# Reshaping a minibinder for a Bacillales disulfide oxidoreductase

The surface this binder covers, on a disulfide oxidoreductase from Bacillales, is part helix and part loop. One helix presents a tryptophan and two alanines, flanked by glutamates and an arginine. Nearby lie a loop with an asparagine and a proline, and a second helix with a leucine and a tyrosine. The 67-residue minibinder meets this surface with four strands.

Target sequence: MTVDIKVFGTEQLCASCVNLPSAKETAEWLEAALSRKYGSDSIRIVYSDFQQPQTDDDKSWANRIIEEDLWYPLVVISGEIVGEGNPKLKDIYEKLESMGVQPIASTAEAE

Starting binder sequence: STYDFEVLYEERNYWIYIDEYGILELYYKKNGRFVVIERKLSKSEVRRAVALLENGRVGEFMEWLRQ

The predicted pose of the binder on its target:
Amino acid sequence: MTVDIKVFGTEQLCASCVNLPSAKETAEWLEAALSRKYGSDSIRIVYSDFQQPQTDDDKSWANRIIEEDLWYPLVVISGEIVGEGNPKLKDIYEKLESMGVQPIASTAEAE
Amino acid sequence: STYDFEVLYEERNYWIYIDEYGILELYYKKNGRFVVIERKLSKSEVRRAVALLENGRVGEFMEWLRQ
Repeated sequence: MTVDIKVFGTEQLCASCVNLPSAKETAEWLEAALSRKYGSDSIRIVYSDFQQPQTDDDKSWANRIIEEDLWYPLVVISGEIVGEGNPKLKDIYEKLESMGVQPIASTAEAE
Repeated sequence: STYDFEVLYEERNYWIYIDEYGILELYYKKNGRFVVIERKLSKSEVRRAVALLENGRVGEFMEWLRQ
């Protein structure tokens, strides 16, 4: 089972975001960290520019980001926001494990 | 407790995660690829690492971690 982890962002910088990693770099970091914990076959990072959404689902999320003024990078798993602005690995871990994704041996402790 | 930090140090972004068992993971991008440094910390070492990072003393944290 491979779980999609959508990371929404844009290349357009905001004044309050100066010197922060881009949303795409955040997506790359999440891929590295999550693949390390769960194995690369268990997760797939999907980056979407919310100013150029490609699918109907991405268009719906893009509209919501704009209308609700959500912070990005926005991390969505199974239709649920699990990270907004500065995603935390703990929150993502909890969501993935609730869906039955299991960590590999070095992280297969009772969490 | 777990801890997540995102810090800028010497013009490079670092992501630091410390789990409830004291395992520290430090991620940074080098030559287009992520490097991870993993280290088991004692309880006192976790407290020191968190204090340094929460107070923005990133350089002291990095120097300490290299030891």

All structures and binding outcomes here are computed predictions, with nothing measured. Each step changes the working design, meaning the best variant so far, and is compared with it.

Step 1. Per the model, Tyr17Thr + Phe34Asn probably impairs recognition of the target severely. In the starting binder, Tyr17 rests against target Leu89 and Tyr93, while Phe34 covers target Glu28, Trp29 and Ala32. With small polar groups replacing both rings, the binder cannot be placed reliably. Lost nonpolar contact is a likely cause, though either change could be responsible.

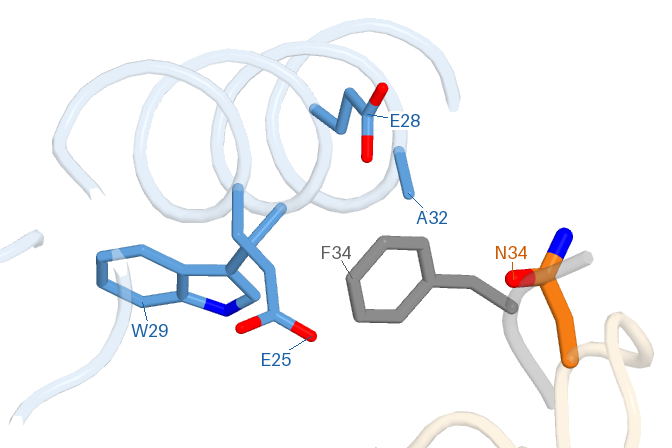
Phe34Asn laid onto the earlier pose near target Glu28, Trp29 and Ala32, with the old side chain gray, the new one orange and target residues blue. Only one of the repeated predictions is pictured each time, with dashes for its possible hydrogen bonds; the text follows the consensus of the predictions, so the two can differ.

Step 2. What Trp15Leu + Tyr17Leu produces is much weaker predicted binding. Binder Trp15 normally spans target Pro21, Glu25 and Trp29, and Tyr17 meets the target's second helix. The variant has no dependable docking arrangement. Leucine is still hydrophobic, which suggests that size or shape matters at one or both positions.

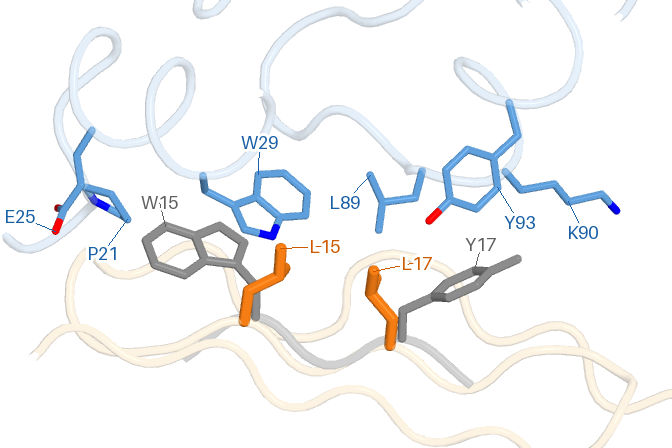
Trp15Leu + Tyr17Leu laid onto the earlier pose, with target Pro21, Trp29, Leu89 and Tyr93.

Step 3. As I read the prediction, Tyr17Glu + Glu20Val is a large loss for binding. Binder Glu20 sits in a loop with no steady partner on the target, so suspicion falls on position 17, where a carboxylate would suit target Leu89 and Tyr93 poorly. That remains an inference, since the changes come together and the new pose is uncertain.

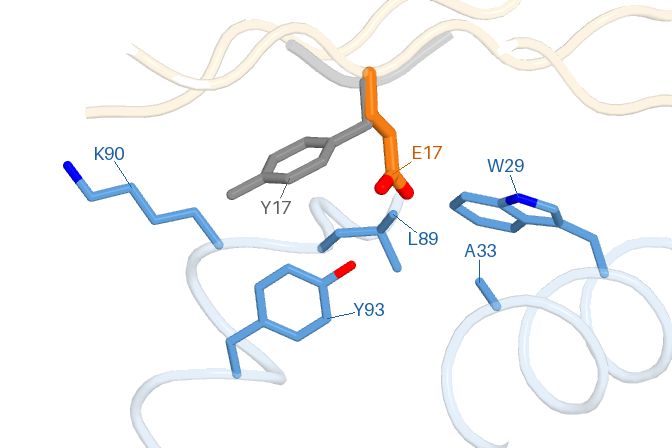
Tyr17Glu laid onto the earlier pose, with target Trp29, Leu89 and Tyr93.

Step 4. Following Asn13Phe + Glu20Arg, predicted binding is enhanced. On the binder's second strand, Asn13 touches only target Pro21, whereas phenylalanine also reaches Leu20, a plausible match between nonpolar groups. The new Arg20 just grazes target Glu111. Elsewhere, binder Asp4 gains a hydrogen bond to the backbone of target Lys90, and binder Glu6 gains a hydrogen bond to target Asn86 and a salt bridge to Lys88. Binder Trp15 loses touch with target Glu25. Both changes enter the working design.

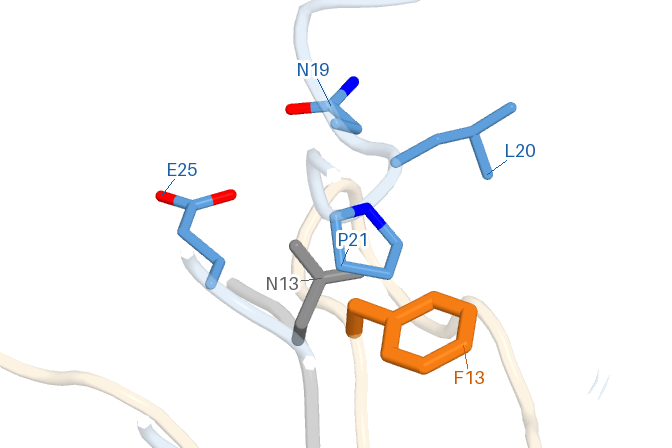
Asn13Phe beside target Asn19, Leu20, Pro21 and Glu25.

Step 5. The model's output for Glu11Phe + Tyr21Asp is greatly impaired binding. Both are binder loop positions. Tyr21 leans on target Glu111, a contact aspartate lacks, and Phe11 only brushes target Asn19, as glutamate does, along with Pro21. The binder shifts, and despite some new contacts its Asp4 lets go of target Lys88 and Leu89, which may contribute to the loss.

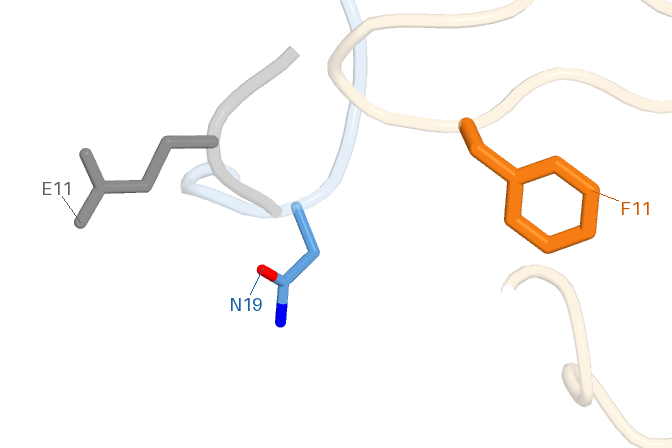
Glu11Phe near target Asn19, with the old binder laid onto the new pose.

Step 6. According to the model, Tyr27Glu + Lys29His probably does great harm to recognition. On the binder's third strand, Tyr27 lies over target Trp29, Ala32, Ala33 and Arg36, and Lys29 forms salt bridges with target Glu25 and Glu28. No trustworthy pose emerges for the variant. Glutamate would put a charge over a largely nonpolar patch, and mostly neutral histidine is a poor stand-in for lysine, so either could hurt.

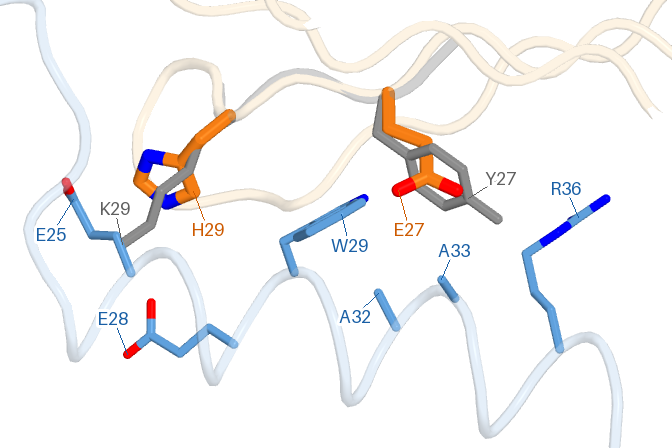
Tyr27Glu + Lys29His laid onto the earlier pose, with target Glu25, Glu28, Trp29 and Arg36.

Step 7. Arg20Gly produces essentially unaltered binding in the prediction. The binder loop gives up its faint contact with target Glu111 at no evident cost. Because the arginine appears dispensable, Phe13 is the likelier source of the gain in step 4. The working design keeps Arg20.

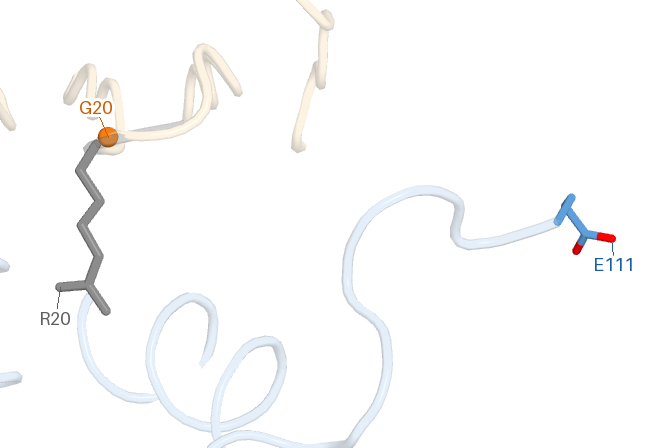
Arg20Gly near target Glu111.

Step 8. I read Asp4Asn + Glu11Gly as a loss for modelled binding. On the first strand, binder Asp4 hydrogen bonds to the backbone of target Leu89 and Lys90. Asparagine keeps only the Leu89 bond and still touches Lys88, while Gly11 drops a light contact with target Asn19. Binder Glu6 trades its polar links to target Asn86 and Lys88 for contact with Pro21, and binder Lys29 loses its bridge to target Glu25. With so much rearranged, no single cause stands out.

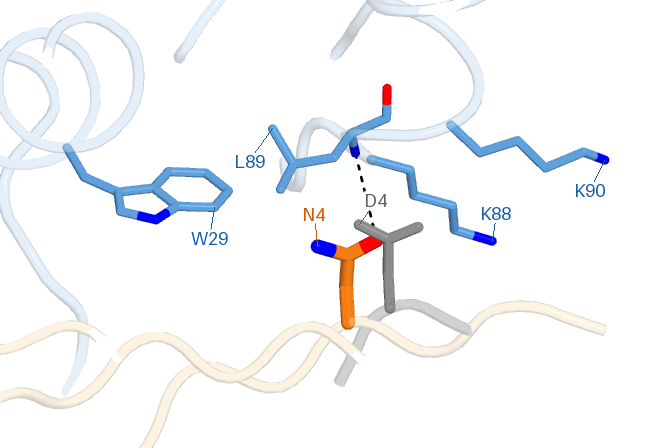
Asp4Asn with target Trp29, Lys88, Leu89 and Lys90.

Step 9. After Leu8Phe + Glu11Phe, computed binding is sharply reduced. Binder Leu8 sits against target Asn19, but Phe8 meets target Trp29 in a shifted pose, with Phe11 only skimming Asn19 and Pro21. Binder Asp4 again leaves target Lys88 and Leu89. The resemblance to step 5 points toward the shared Glu11Phe, though neither step tests it alone.

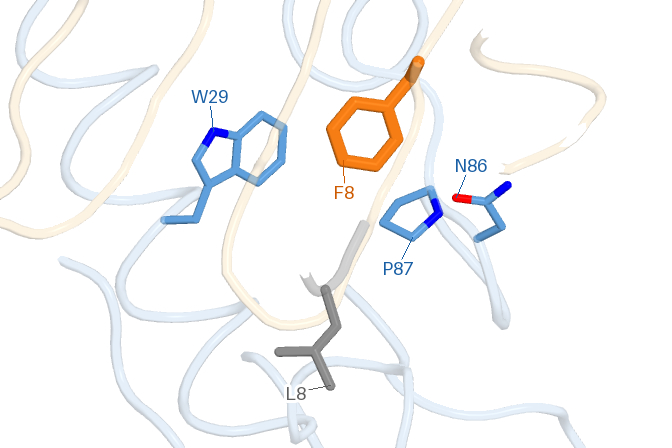
Leu8Phe with target Trp29, Asn86 and Pro87, the old binder laid onto the new pose.

Step 10. For Trp15Met, the model returns badly impaired binding. Binder Trp15 bridges target Pro21 and Trp29, linking the loop and helix parts of the site. With methionine there, the binder has no convincing placement. A slim, flexible chain presumably cannot supply the broad, flat surface of the tryptophan rings.

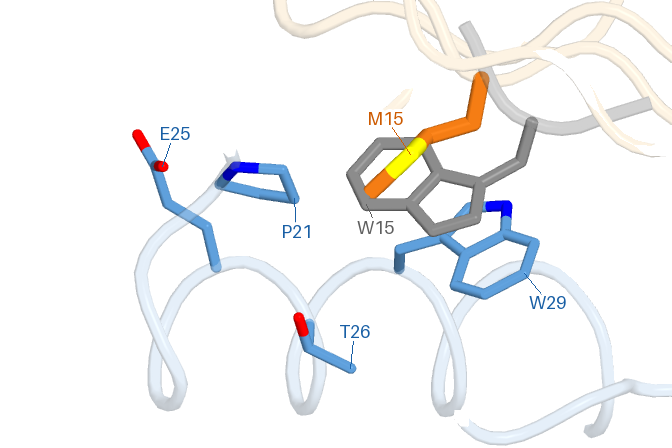
Trp15Met with target Pro21, Glu25, Thr26 and Trp29.

Step 11. Per the model, Phe13Leu + Phe34Leu probably weakens recognition a great deal. Binder Phe13 covers target Leu20 and Pro21, and Phe34, on the fourth strand, covers target Glu28, Trp29 and Ala32. The leucine version yields no reliable pose. As in step 2, staying hydrophobic seems insufficient, although the two positions cannot be separated here.

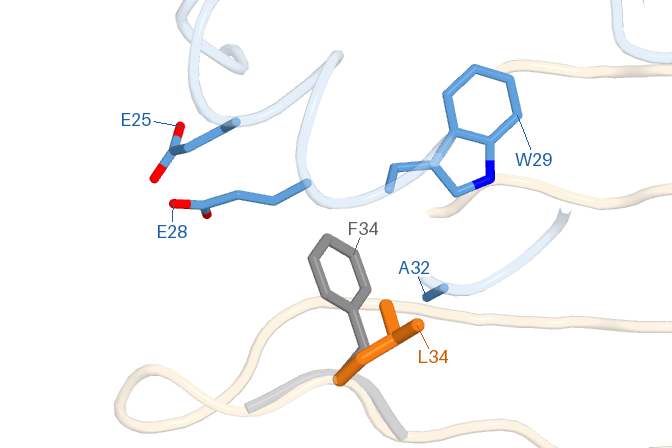
Phe34Leu laid onto the earlier pose, with target Glu28, Trp29 and Ala32.

Step 12. What Tyr27Trp produces is tighter predicted binding. Tryptophan touches the same target residues as tyrosine: Trp29, Ala32, Ala33 and Arg36. Alanines leave room on a helix surface, and the larger ring system may fill that room more completely. Trp27 joins the working design.

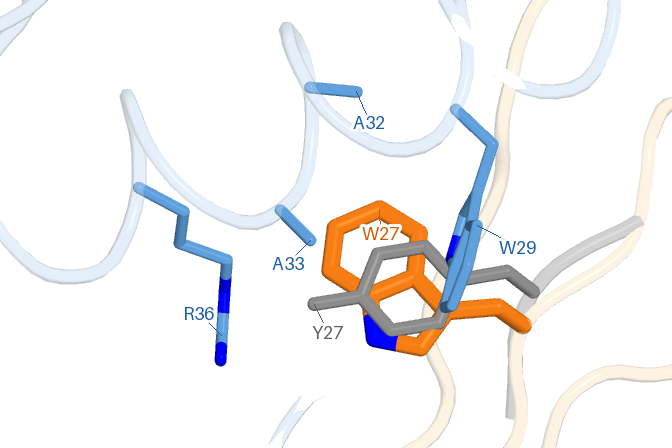
Tyr27Trp with target Trp29, Ala32, Ala33 and Arg36.

Step 13. On my reading of the model, Trp15Leu is a major loss for binding. Once the rings lying against target Pro21 and Trp29 are gone, the binder's position again becomes uncertain. Leucine and methionine have now each fallen short as single changes, supporting the idea that binder position 15 needs a large aromatic side chain.

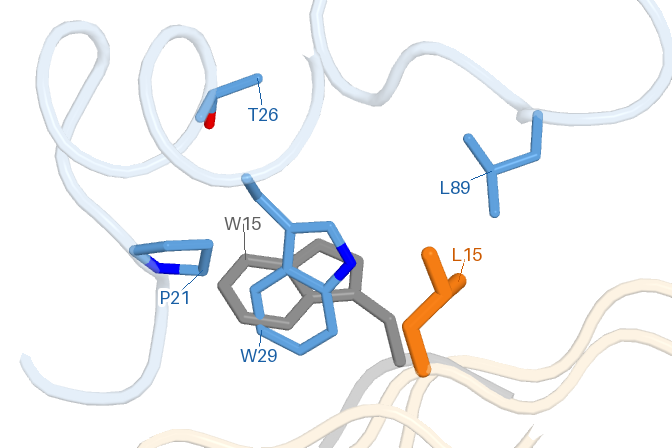
Trp15Leu with target Pro21, Thr26, Trp29 and Leu89.

Step 14. Following Asp4Gln + Glu6Val, modelled binding is enhanced. Binder Gln4 stays against target Lys88 and hydrogen bonds to the backbone of Pro87 and Leu89, instead of Leu89 and Lys90. Unlike aspartate, its amide can donate a hydrogen bond as well as accept one. Val6 exchanges glutamate's links to target Asn86 and Lys88 for nonpolar contact with Pro21. Binder Phe13 also reaches target Asn19, while Lys29 loses its bridge to target Glu25. Either change could drive the gain, and both are carried forward.

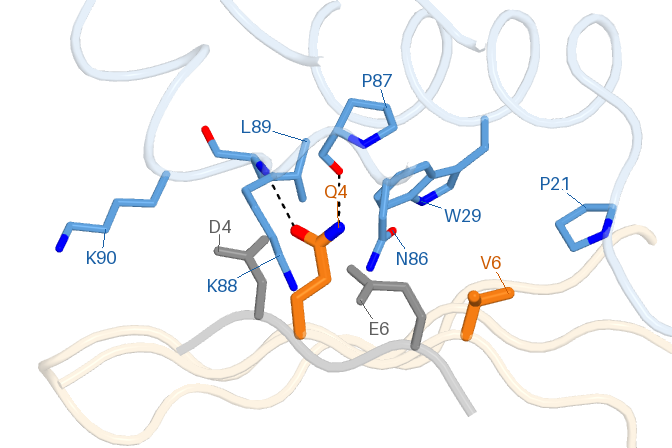
Asp4Gln + Glu6Val with target Pro21, Asn86, Pro87, Lys88 and Leu89.

Step 15. The model's output for Val6Ile is roughly unaltered binding. Both branched side chains rest on target Pro21, and isoleucine's extra carbon finds no new partner. The site appears to accept either, and Val6 stays.

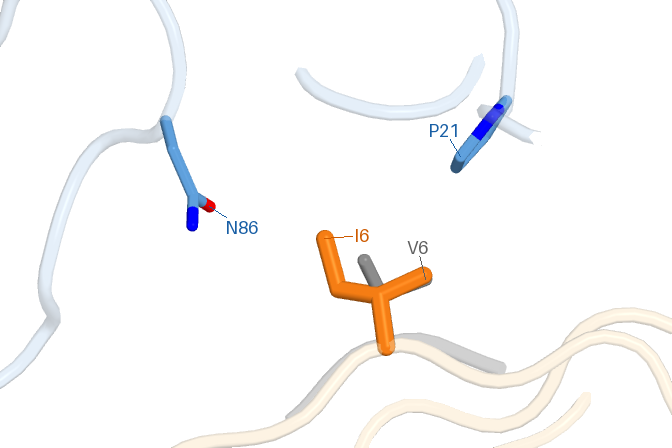
Val6Ile beside target Pro21 and Asn86.

Step 16. By the model's account, Leu8Pro + Val36Ile probably leaves recognition intact. Binder Pro8 keeps only a trace of leucine's contact with target Asn19, and Ile36 lies against target Arg36 just as valine does. Proline often disrupts strands, yet it seems tolerated in this pairing. Neither change is kept.

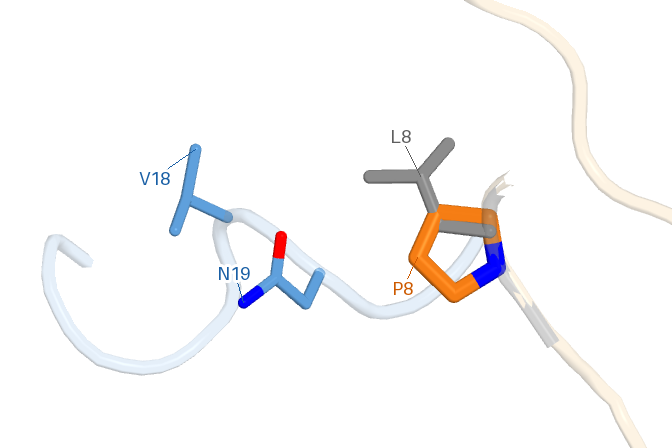
Leu8Pro beside target Val18 and Asn19.

Step 17. Phe34Asp produces far weaker computed binding. Where the binder's ring covers target Glu28, Trp29 and Ala32, aspartate hardly reaches Ala32. Binder Trp27 also loses target Ala33 and Arg36 while picking up Glu28. The likely problems are lost nonpolar surface and a negative charge near the target's glutamates.

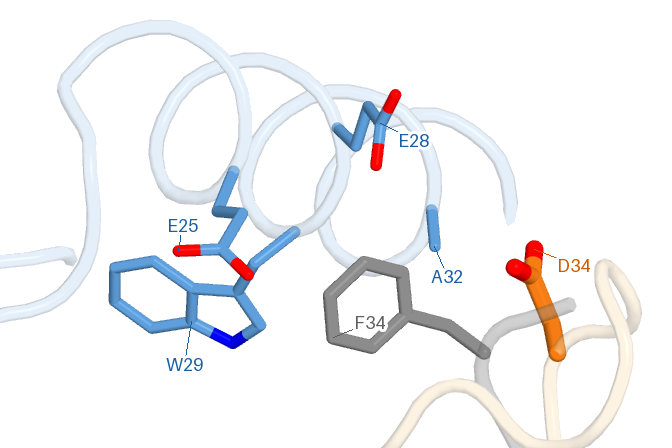
Phe34Asp with target Glu25, Glu28, Trp29 and Ala32.

Step 18. As I see it, Ala51Ser is a non-event for predicted binding. This position lies in a binder helix, where neither alanine nor serine makes lasting contact with the target, so the added hydroxyl presumably has little to influence. Ala51 remains.

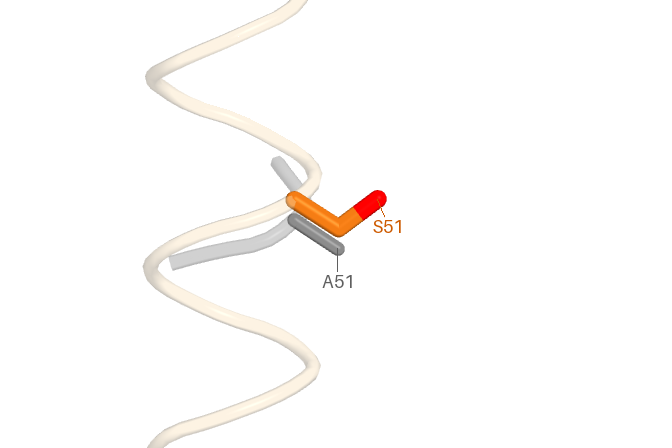
Ala51Ser, with no target residue close enough to be drawn.

The best design overall is the one from step 14, which carries Asp4Gln + Glu6Val + Asn13Phe + Glu20Arg + Tyr27Trp. It is predicted to bind far better than the start, and its interface is modelled with confidence.

Final binder sequence: STYQFVVLYEERFYWIYIDRYGILELWYKKNGRFVVIERKLSKSEVRRAVALLENGRVGEFMEWLRQ

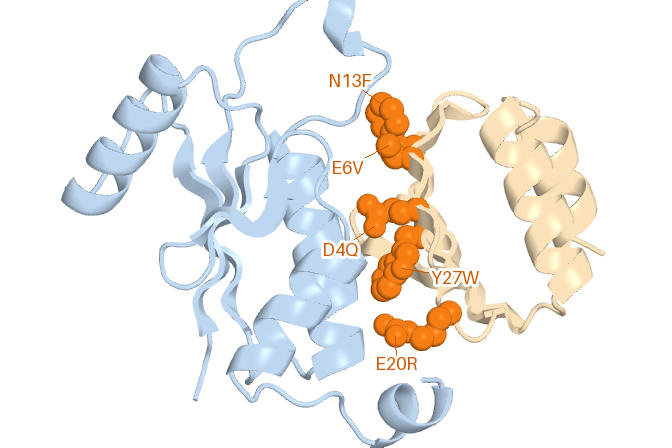
The whole final complex, with the target pale blue, the binder pale orange and side chains that differ from the start as orange spheres.

Against this target, the predictions favor a sheet of aromatic side chains centered on target Trp29. Single changes give the firmest evidence: tryptophan at binder position 15 to bridge target Pro21 and Trp29, tryptophan at 27 over the target's alanines, and phenylalanine at 34 against the same helix. Paired changes also support binder Phe13 on the target's Asn19 to Pro21 loop, and binder Tyr17 against target Leu89 and Tyr93.

Around that core, the favored combination is glutamine at binder position 4, bonding to the target backbone, with valine or isoleucine at 6 on target Pro21. The best design also keeps salt bridges from binder Lys29 to target Glu28 and from binder Glu25 and Glu38 to target Arg36, though their individual worth is untested. Binder positions 8, 20, 36 and 51 show some tolerance.

The predictions argue against replacing the central rings with smaller or acidic side chains, and even hydrophobic substitutes fare badly at position 15. Phenylalanine at binder position 11 also deserves caution, since both variants carrying it shift the pose and are expected to bind far more weakly.